User: My target is a DNA-binding protein from Pseudomonadota: MCQIFAGQDPENYSYVSRSIRLDGQVTSIRLEGLYWSVLDDVAQSQGFTTPEFISRLHREVMELRGAPQNFTSLLRSACLIYTDNRLATRLEDQRQLKAS
The starting design is an antibody Fv: VH: DVQLQESGPSLVKPSQTLSLTCSVTGDSITSRAWSWIRKFPGNRLEYMGYVDPDGDTYYNPSLKSRISITRDTSKNQYYLDLNSVTTEDTATYYCANSNADYWGQGTLVTVSA VL: DIVLTQSPATLSVTPGNSVSLSCRASQSVRRNLHWYQQKSHESPRLLIKYASTLVSGIPSRFRGRGRGTRFRLSINSVETEDFGMYFCQQLFDDEFTFGGGTKLEIK

A model of the two together, with the target as the first chain:
């Protein structure tokens, strides 16, 4: 048994819906709370609010691939990519500190 | 150093269009989303809308039919047009980046006959 | 629609004392809440991002906490430069609603 998983904050895996304008229409997007926390971090790192970031990402997907069939799946995937890249950045920063 | 400065008329007659300019220095207006925010007499703040790095806009639904935000990237400026104003549109108007790290000084616009 | 209710509307304090300002949301905004200060004749200044993150350059006597629907801004040992209006703002949805503000005044 892993206390990290079973003992986590229940809000991490509870559904949260946010109303965000996509393609001119207000859309309710439902994701688990942990994904929203990561999306807030992603948006902040790029200088956007979360609604702005998601609206921009949706538009970019529309331009690149046409209407997204599963936008919430794309958002979850983006969270994993961001988290993985953030870990790689922390490991590189640790190497830089040791080298100095 | 990012700096923003509002400019435009301080008095506008009812039913006219309120037009303001925000001049941005120290950053390109294509690098961020830029907002208009107003403060009414009585200290109530209202978010009006933004224009993003690609020129796409978002408007507060309460203003949607009356508001337009545009930009001129060659002048590094963005603009507010608010149509069909009434005395209830009297406020101090601020430009700001959307994360609100940087604000202009604000300009008081009075709508009066 | 998300409504933010700030209380008290006015708070009188002697410099050196500590205060706590309240912002309550009509529905959860998680941690998507910012705090601003606006002194007389100045533009708003961002103090706290995402409920609790202190903005660079803001004195450490300012502290934010809370999540969901209940948020507080604390000021330890209020200084004369701290008097003015304080606003909360939600960024959970794309209306970016502000609270009605709390006036912090001397006495």
């Amino acid at each position: 048994m892993c206390q990290i998983f079973a003992g986590q904050d229940p809000e991490n895996y509870s559904y949260v819906s946010r109303s965000i304008r996509l393609d001119g229409q207000v859309t309710s997007i439902r994701l688990e709370g942990l994904y929203w926390s990561v999306l807030d971090d992603v948006a902040q790192s790029q200088g956007f609010t979360t609604p702005e970031f998601i609206s921009r990402l949706h538009r970019e997907v529309m331009e690149l691939r046409g209407a997204p069939q599963n936008f919430t799946s794309l958002l979850r995937s983006a969270c994993l990519i961001y988290t993985d890249n953030r870990l790689a950045t922390r490991l590189e920063d640790q190497r830089q500190l040791k080298a100095s | 150093d990012v700096q923003l400065q509002e400019s435009g008329p301080s008095l506008v007659k009812p039913s006219q269009t309120l037009s303001l300019t925000c001049s941005v220095t120290g950053d390109s207006i294509t690098s961020r989303a830029w907002s208009w925010i107003r403060k009414f007499p009585g200290n109530r703040l209202e978010y009006m809308g933004y224009v993003d790095p690609d020129g796409d806009t978002y408007y507060n639904p309460s203003l949607k039919s009356r508001i337009s935000i545009t930009r001129d990237t060659s002048k590094n400026q963005y603009y507010l047009d608010l149509n069909s104003v009434t005395t209830e549109d009297t406020a101090t108007y601020y430009c700001a980046n959307s994360n609100a790290d940087y604000w202009g000084q604000g300009t008081l616009v009075t709508v009066s006959a | 629609d998300i409504v933010l209710t700030q209380s008290p509307a006015t708070l009188s304090v002697t410099p050196g004392n500590s205060v706590s300002l309240s912002c309550r949301a009509s529905q959860s905004v998680r941690r998507n809440l910012h705090w601003y200060q606006q002194k007389s004749h100045e533009s708003p200044r961002l103090l706290i991002k995402y409920a609790s993150t202190l903005v660079s350059g803001i004195p450490s006597r300012f502290r934010g906490r809370g999540r969901g629907t209940r948020f507080r801004l604390s000021i330890n040992s209020v200084e004369t430069e701290d008097f003015g209006m304080y606003f909360c703002q939600q960024l959970f949805d794309d209306e970016f609603t502000f609270g009605g503000g709390t006036k912090l005044e001397i006495k």
How does it sit?

Model: All structures and outcomes here are computed, and none has been tested experimentally. Numbering is sequential along each chain; H: and L: mark the antibody's heavy and light chains, and unprefixed residues are the target's.

CDR-H2 faces a basic patch, with aspartates pairing with Arg56 and Arg59. CDR-H3 reaches Glu52 and the loop from Gly47 to Thr49. CDR-L3 lies along the strand from Val16 to Arg21, while CDR-L1 and CDR-L2 meet the helix carrying Ser37, Asp40 and Gln44. Each mutant is compared with the reference, the best design so far.

User: H:Tyr50 grazes Glu52, H:Asn99 hydrogen-bonds to the Gly47 and Thr49 backbone, and L:Phe92 lies against Val16, Ser17 and Arg18. Is the interaction likely to be reinforced by H:Tyr50 to Phe, H:Asn99 to Ser and L:Phe92 to Asp?

Model: No, likely undermined, and severely. No reliable pose emerges. Lost packing or hydrogen bonds could be responsible, but the mutations cannot be judged separately.

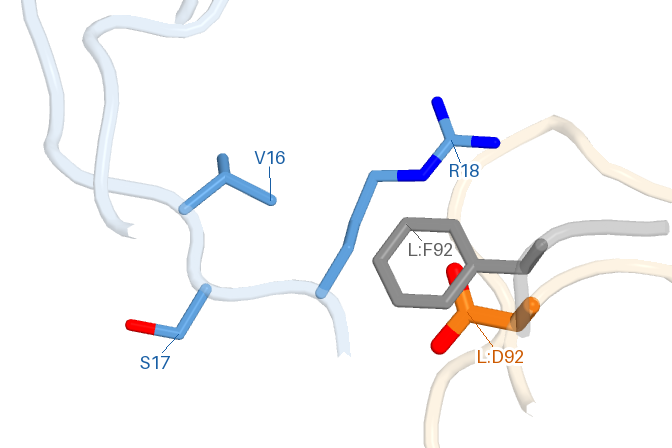
L:Phe92 to Asp is overlaid on the earlier pose near Val16, Ser17 and Arg18, with the old side chain gray, the new one orange and target residues blue. Here and below, any dashes link polar atoms that lie close in one sampled model; the text follows the consensus of the predictions, so the two can differ.

User: H:Tyr58, in CDR-H2, rests against Arg21. Say whether H:Tyr58 to Asp raises predicted binding.

Model: It does, and this mutant becomes the reference. H:Asp58 forms a salt bridge with Arg21, which also gains contacts with H:Pro61 and the backbones of H:Tyr59 and L:Asp94. Charge pairing probably anchors the arginine, outweighing the lost salt bridge between H:Asp54 and Arg59.

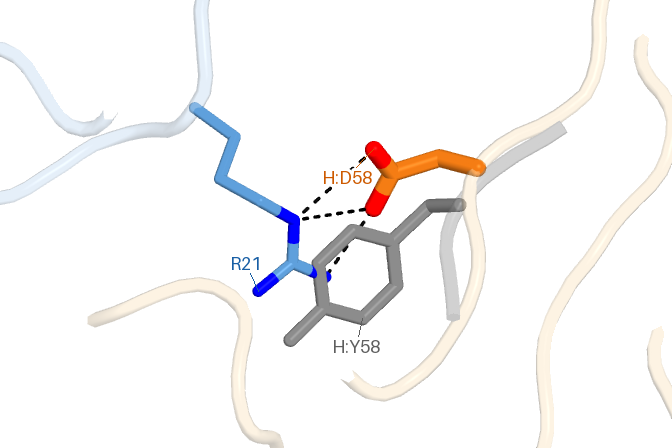
H:Tyr58 to Asp is shown beside Arg21.

User: H:Ser98 hydrogen-bonds to Glu52, H:Asn99 touches Gly47 and Phe48, and L:Phe92 covers Val16 and Arg18. Is the mutant with H:Ser98 to Arg, H:Asn99 to Gly and L:Phe92 to Leu a predicted improvement?

Model: No, it's a large step backward, without a dependable pose. Arginine might suit Glu52 in charge yet be too bulky here, though either accompanying mutation could also be the cause.

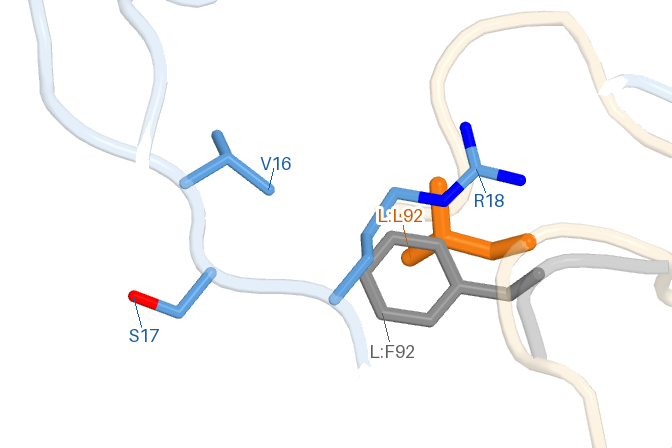
L:Phe92 to Leu is shown with Val16, Ser17 and Arg18.

User: H:Ser35, in CDR-H1, has no lasting target contact. Is H:Ser35 to His likely to reinforce the interaction?

Model: No, it likely undermines it badly. The placement becomes uncertain, which the contacts do not explain. The larger ring may fit poorly among its present neighbours.

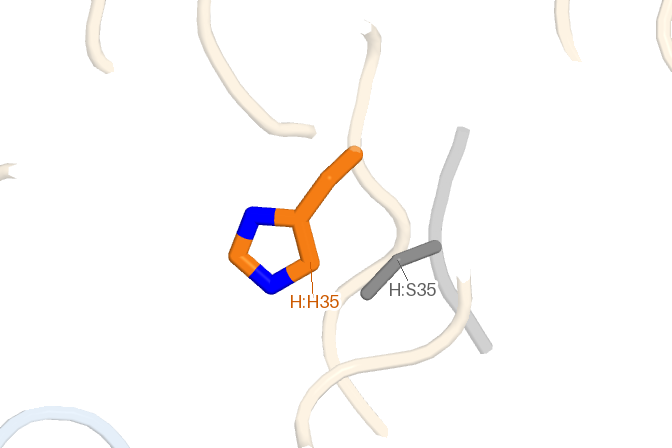
H:Ser35 to His is shown with no target residue near enough to draw.

User: L:Arg30, in CDR-L1, leans on Val16 and hydrogen-bonds to Ser37 and the Gly33 backbone. Does L:Arg30 to Gly raise predicted binding?

Model: It doesn't; it lowers it sharply, leaving no trustworthy pose. Arginine offers a long stem for packing and a tip that donates hydrogen bonds, and losing both presumably releases this edge of the interface.

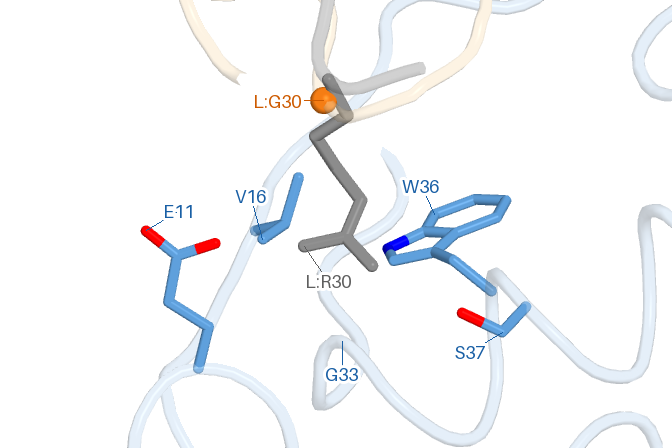
L:Arg30 to Gly is shown with Glu11, Val16, Gly33, Trp36 and Ser37.

User: L:Leu91, in CDR-L3, packs against Thr49, and its backbone hydrogen-bonds to Arg18. Is the L:Leu91 to Ile mutant expected to improve on the reference?

Model: No, it's a predicted step backward. The isoleucine only brushes Arg18 and Pro51, and both earlier contacts are gone. Branching closer to the backbone may shift the loop in this setting.

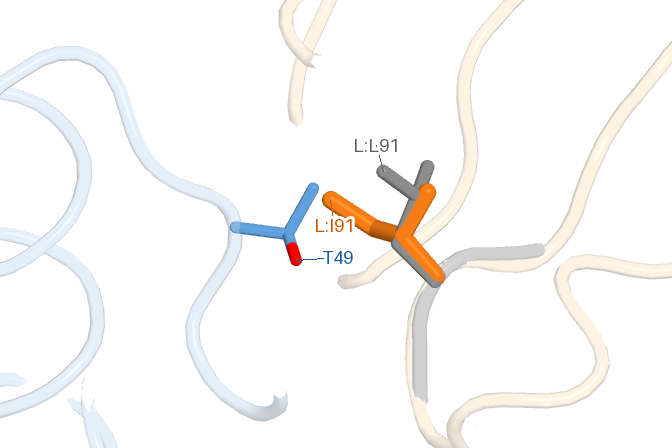
L:Leu91 to Ile is shown beside Thr49.

User: The backbones of H:Tyr59, L:Leu91 and L:Phe92 hydrogen-bond to the target, the first to Arg21 and the others to Arg18. Is the interaction likely reinforced by H:Tyr59 to Phe, L:Leu91 to Met and L:Phe92 to Val?

Model: No, likely much undermined, with no settled pose. Backbone bonds can survive substitution, so altered side-chain packing is a plausible cause, though no single mutation can be blamed.

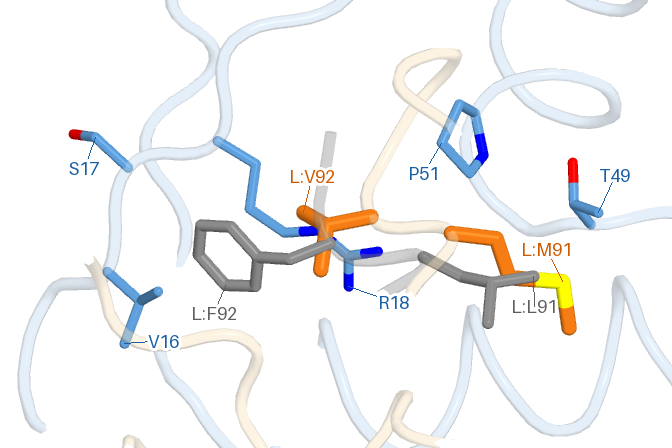
L:Phe92 to Val and L:Leu91 to Met are overlaid on the earlier pose near Val16, Arg18 and Thr49.

User: L:Phe92 packs against Val16 and Arg18. Say whether L:Phe92 to Glu alone raises predicted binding.

Model: It doesn't; it lowers it greatly, and no convincing pose remains. A nearby arginine does not always call for an acid. This spot seems to need a broad nonpolar face over the valine and the arginine's stem.

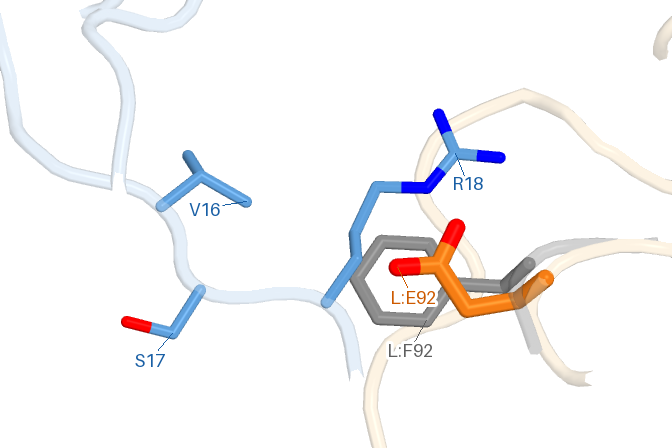
L:Phe92 to Glu is overlaid on the earlier pose near Val16, Ser17 and Arg18.

User: H:Tyr50, in CDR-H2, now rests on Glu52. Is the H:Tyr50 to Lys mutant a predicted improvement?

Model: No, it's a long step backward. Despite the complementary charge, no firm pose appears. A flexible lysine probably cannot fill the ring's space.

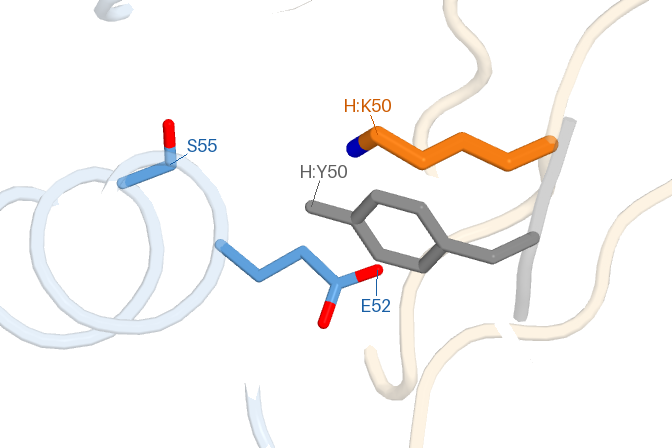
H:Tyr50 to Lys is shown with Glu52 and Ser55.

User: H:Ala33 touches Phe48, H:Pro53 touches Phe48 and Arg56, and L:Phe92 covers Val16 and Arg18. Are H:Ala33 to Tyr, H:Pro53 to Glu and L:Phe92 to Glu likely to reinforce the interaction?

Model: No, they likely undermine it heavily, and the pose is unresolved. L:Phe92 to Glu does that by itself, so this says little about the heavy-chain mutations.

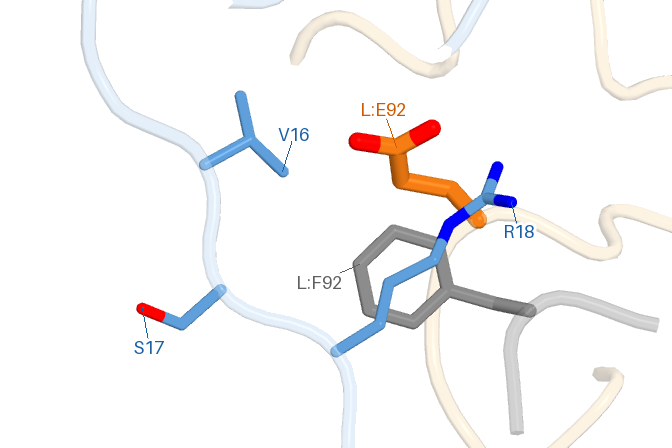
L:Phe92 to Glu is shown with Val16, Ser17 and Arg18.

User: Back at H:Tyr50, against Glu52, does H:Tyr50 to Ala raise predicted binding?

Model: It doesn't; it lowers it steeply, with no reliable placement. Alanine adds neither charge nor bulk, suggesting that losing the tyrosine is itself the problem.

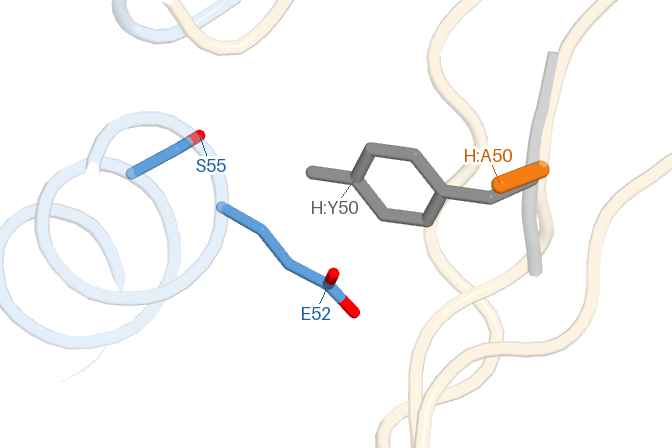
H:Tyr50 to Ala is overlaid on the earlier pose near Glu52 and Ser55.

User: At that same contact with Glu52, is H:Tyr50 to Asn expected to improve on the reference?

Model: No, it's a major predicted setback. The asparagine makes no lasting target contact. H:Ala33 moves onto Glu52, both it and H:Pro53 leave Phe48, and H:Asp52 loses its salt bridge with Arg56. The tyrosine may therefore support the seating of neighbouring loops.

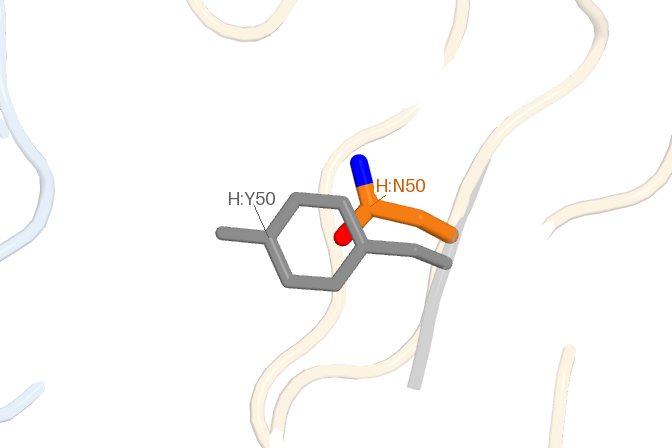
H:Tyr50 to Asn is shown with the old binder overlaid on the new pose and no target residue near enough to draw.

User: H:Asp56, in CDR-H2, packs against Arg59 and forms a salt bridge with it. Is H:Asp56 to Tyr likely to reinforce the interaction?

Model: Yes, likely reinforced, and this becomes the reference, keeping H:Asp58. The tyrosine gives up the salt bridge but still packs on Arg59. An aromatic face suits arginine's flat charged group, and with other aspartates nearby, this acid may be dispensable.

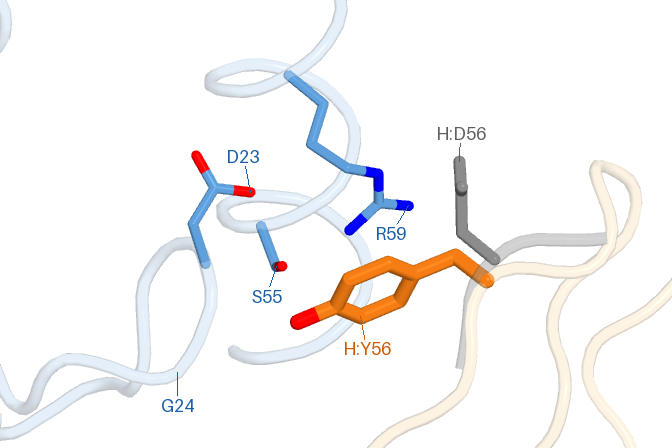
H:Asp56 to Tyr is shown with Asp23, Gly24, Ser55 and Arg59.

User: H:Tyr50 and H:Ser98 contact Glu52, and L:Asn32 hydrogen-bonds to Asp40. Say whether H:Tyr50 to Pro, H:Ser98 to Gly and L:Asn32 to Ala raise predicted binding.

Model: They don't; they lower it drastically, giving no credible pose. Hydrogen-bonding side chains disappear, although losing H:Tyr50 could be enough, judging by the earlier mutants.

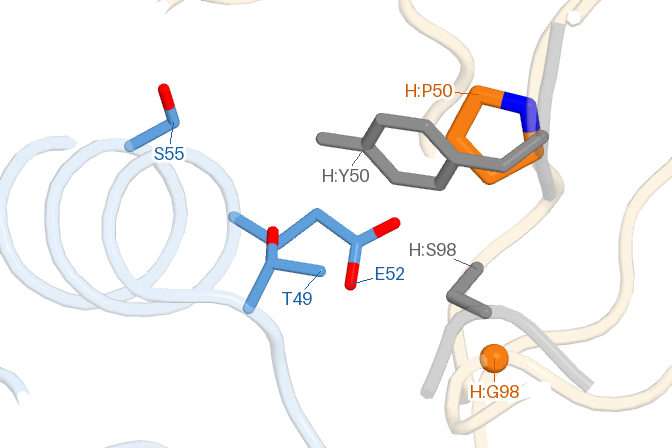
H:Ser98 to Gly and H:Tyr50 to Pro are shown with Thr49, Glu52 and Ser55.

User: H:Pro53 meets Phe48 and Arg56, L:Asn32 bonds to Asp40, and L:Tyr50 lies on Asp40 and Gln44. Is the mutant with H:Pro53 to Asp, L:Asn32 to Pro and L:Tyr50 to Phe a predicted improvement?

Model: No, it's far behind, and its pose is uncertain. Removing one proline and introducing another could reshape both loops, and polar groups near Asp40 are lost. The individual effects are unknown.

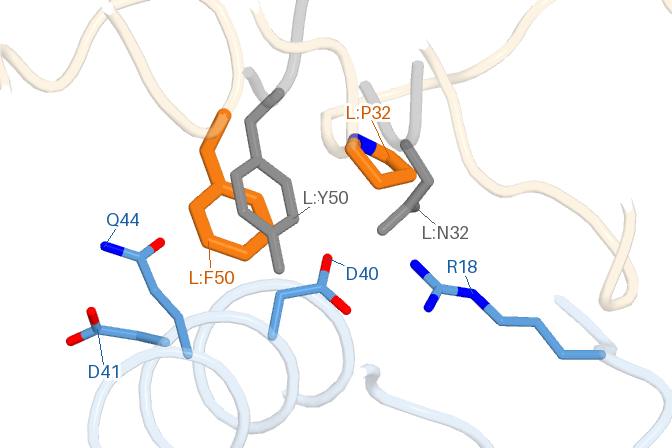
L:Tyr50 to Phe and L:Asn32 to Pro are shown with Arg18, Asp40, Asp41 and Gln44.

User: H:Pro53 touches Phe48 and Arg56, L:Leu91 touches Arg18 and Thr49, and L:Phe96 covers Thr49 and Pro51. Are H:Pro53 to Gly, L:Leu91 to Val and L:Phe96 to Val likely to reinforce the interaction?

Model: No, they likely undermine it greatly. L:Val91 still meets Thr49, but H:Gly53 only grazes Arg56 and L:Val96 has no lasting contact. CDR-L3 gains hydrogen bonds to the Ser19 backbone, while H:Tyr59 and H:Pro61 lose Arg21. Together, the smaller residues probably leave too little packing.

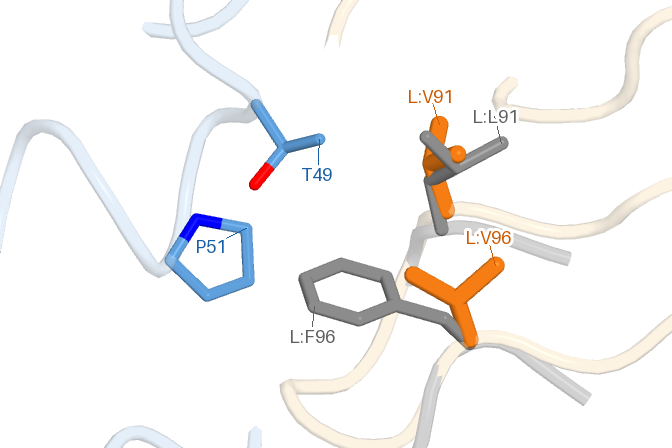
L:Leu91 to Val and L:Phe96 to Val are shown with Thr49 and Pro51.

User: H:Ser35 has no lasting contact, L:Leu91 meets Arg18 and Thr49, and L:Asp93 brushes Ser19 and Pro51. Do H:Ser35 to His, L:Leu91 to Ile and L:Asp93 to Val raise predicted binding?

Model: They do, and all three join the reference. H:His35 hydrogen-bonds to Glu52, L:Ile91 packs on Thr49 without the Arg18 bond, and L:Val93 remains peripheral. H:Ser98 gains a hydrogen bond to the Thr49 backbone and L:Lys49 one to Gln44, while H:Asn99 loses its Gly47 bond and Phe48 packing.

The histidine and isoleucine were each unfavorable alone, before H:Tyr56 was present. Their effects seem to depend on context, and no single mutation earns the credit.

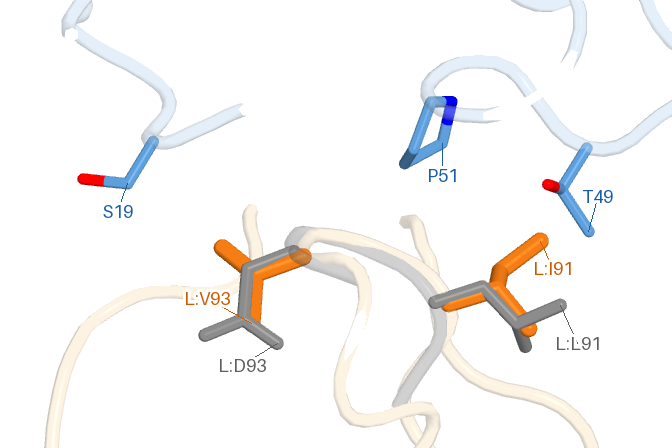
L:Leu91 to Ile and L:Asp93 to Val are shown with Ser19, Thr49 and Pro51.

User: H:His35 bonds to Glu52, L:Val93 brushes Ser19 and Pro51, and L:Phe96 covers Thr49, Pro51 and Glu52. Is the mutant with H:His35 to Ser, L:Val93 to Ser and L:Phe96 to Leu a predicted improvement?

Model: No, it's a step backward. The new residues only skim Glu52, Pro51 and Thr49, respectively. L:Ile91 regains the Arg18 backbone bond and L:Asp94 pairs with Arg21, but L:Ile91 and H:Ser98 both lose Thr49. A looser fit around Thr49 and Glu52 plausibly outweighs the gains.

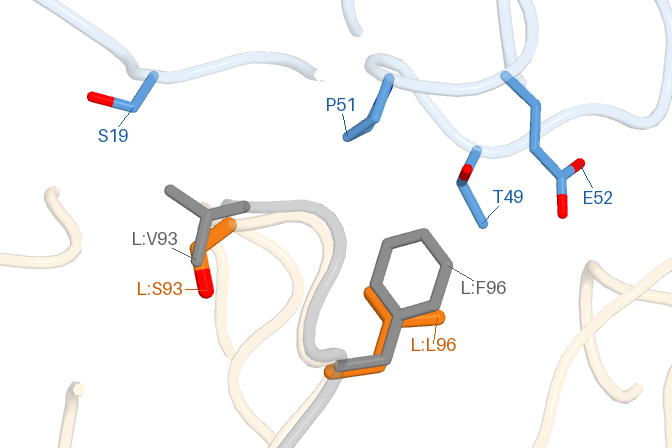
L:Phe96 to Leu and L:Val93 to Ser are shown with Ser19, Thr49, Pro51 and Glu52.

User: Which design comes out best, and what does this target want?

Model: The best carries H:Ser35 to His, H:Asp56 to Tyr, H:Tyr58 to Asp, L:Leu91 to Ile and L:Asp93 to Val. Its modelled interface is confident, and it is predicted to bind far better than the start.

Its sequence is: VH: DVQLQESGPSLVKPSQTLSLTCSVTGDSITSRAWHWIRKFPGNRLEYMGYVDPDGYTDYNPSLKSRISITRDTSKNQYYLDLNSVTTEDTATYYCANSNADYWGQGTLVTVSA VL: DIVLTQSPATLSVTPGNSVSLSCRASQSVRRNLHWYQQKSHESPRLLIKYASTLVSGIPSRFRGRGRGTRFRLSINSVETEDFGMYFCQQIFVDEFTFGGGTKLEIK

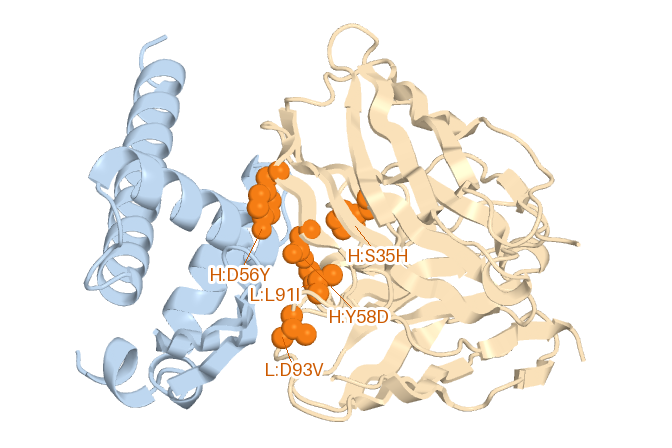
The final complex shows the target in pale blue, the binder in pale orange and side chains differing from the start as orange spheres.

The predictions favor mixed chemistry at the basic patch: H:Asp58 pairing with Arg21, and H:Tyr56 against Arg59 beside the salt bridges of H:Asp52 and H:Asp54. They also favor keeping aromatic rings at H:Tyr50 on Glu52 and L:Phe92 on Val16 and Arg18, and the long hydrogen-bond donor L:Arg30 near Gly33.

With support only from combined mutations, they favor hydrogen bonds from H:His35 and H:Ser98 to Glu52, nonpolar packing from H:Pro53 on Phe48 and from L:Ile91 and L:Phe96 on Thr49, and polar L:Asn32 at Asp40.

They disfavor shrinking the main packing residues, replacing H:Tyr50 or L:Phe92 with a charge merely because an opposite one lies nearby, and introducing H:His35 or L:Ile91 without the other changes.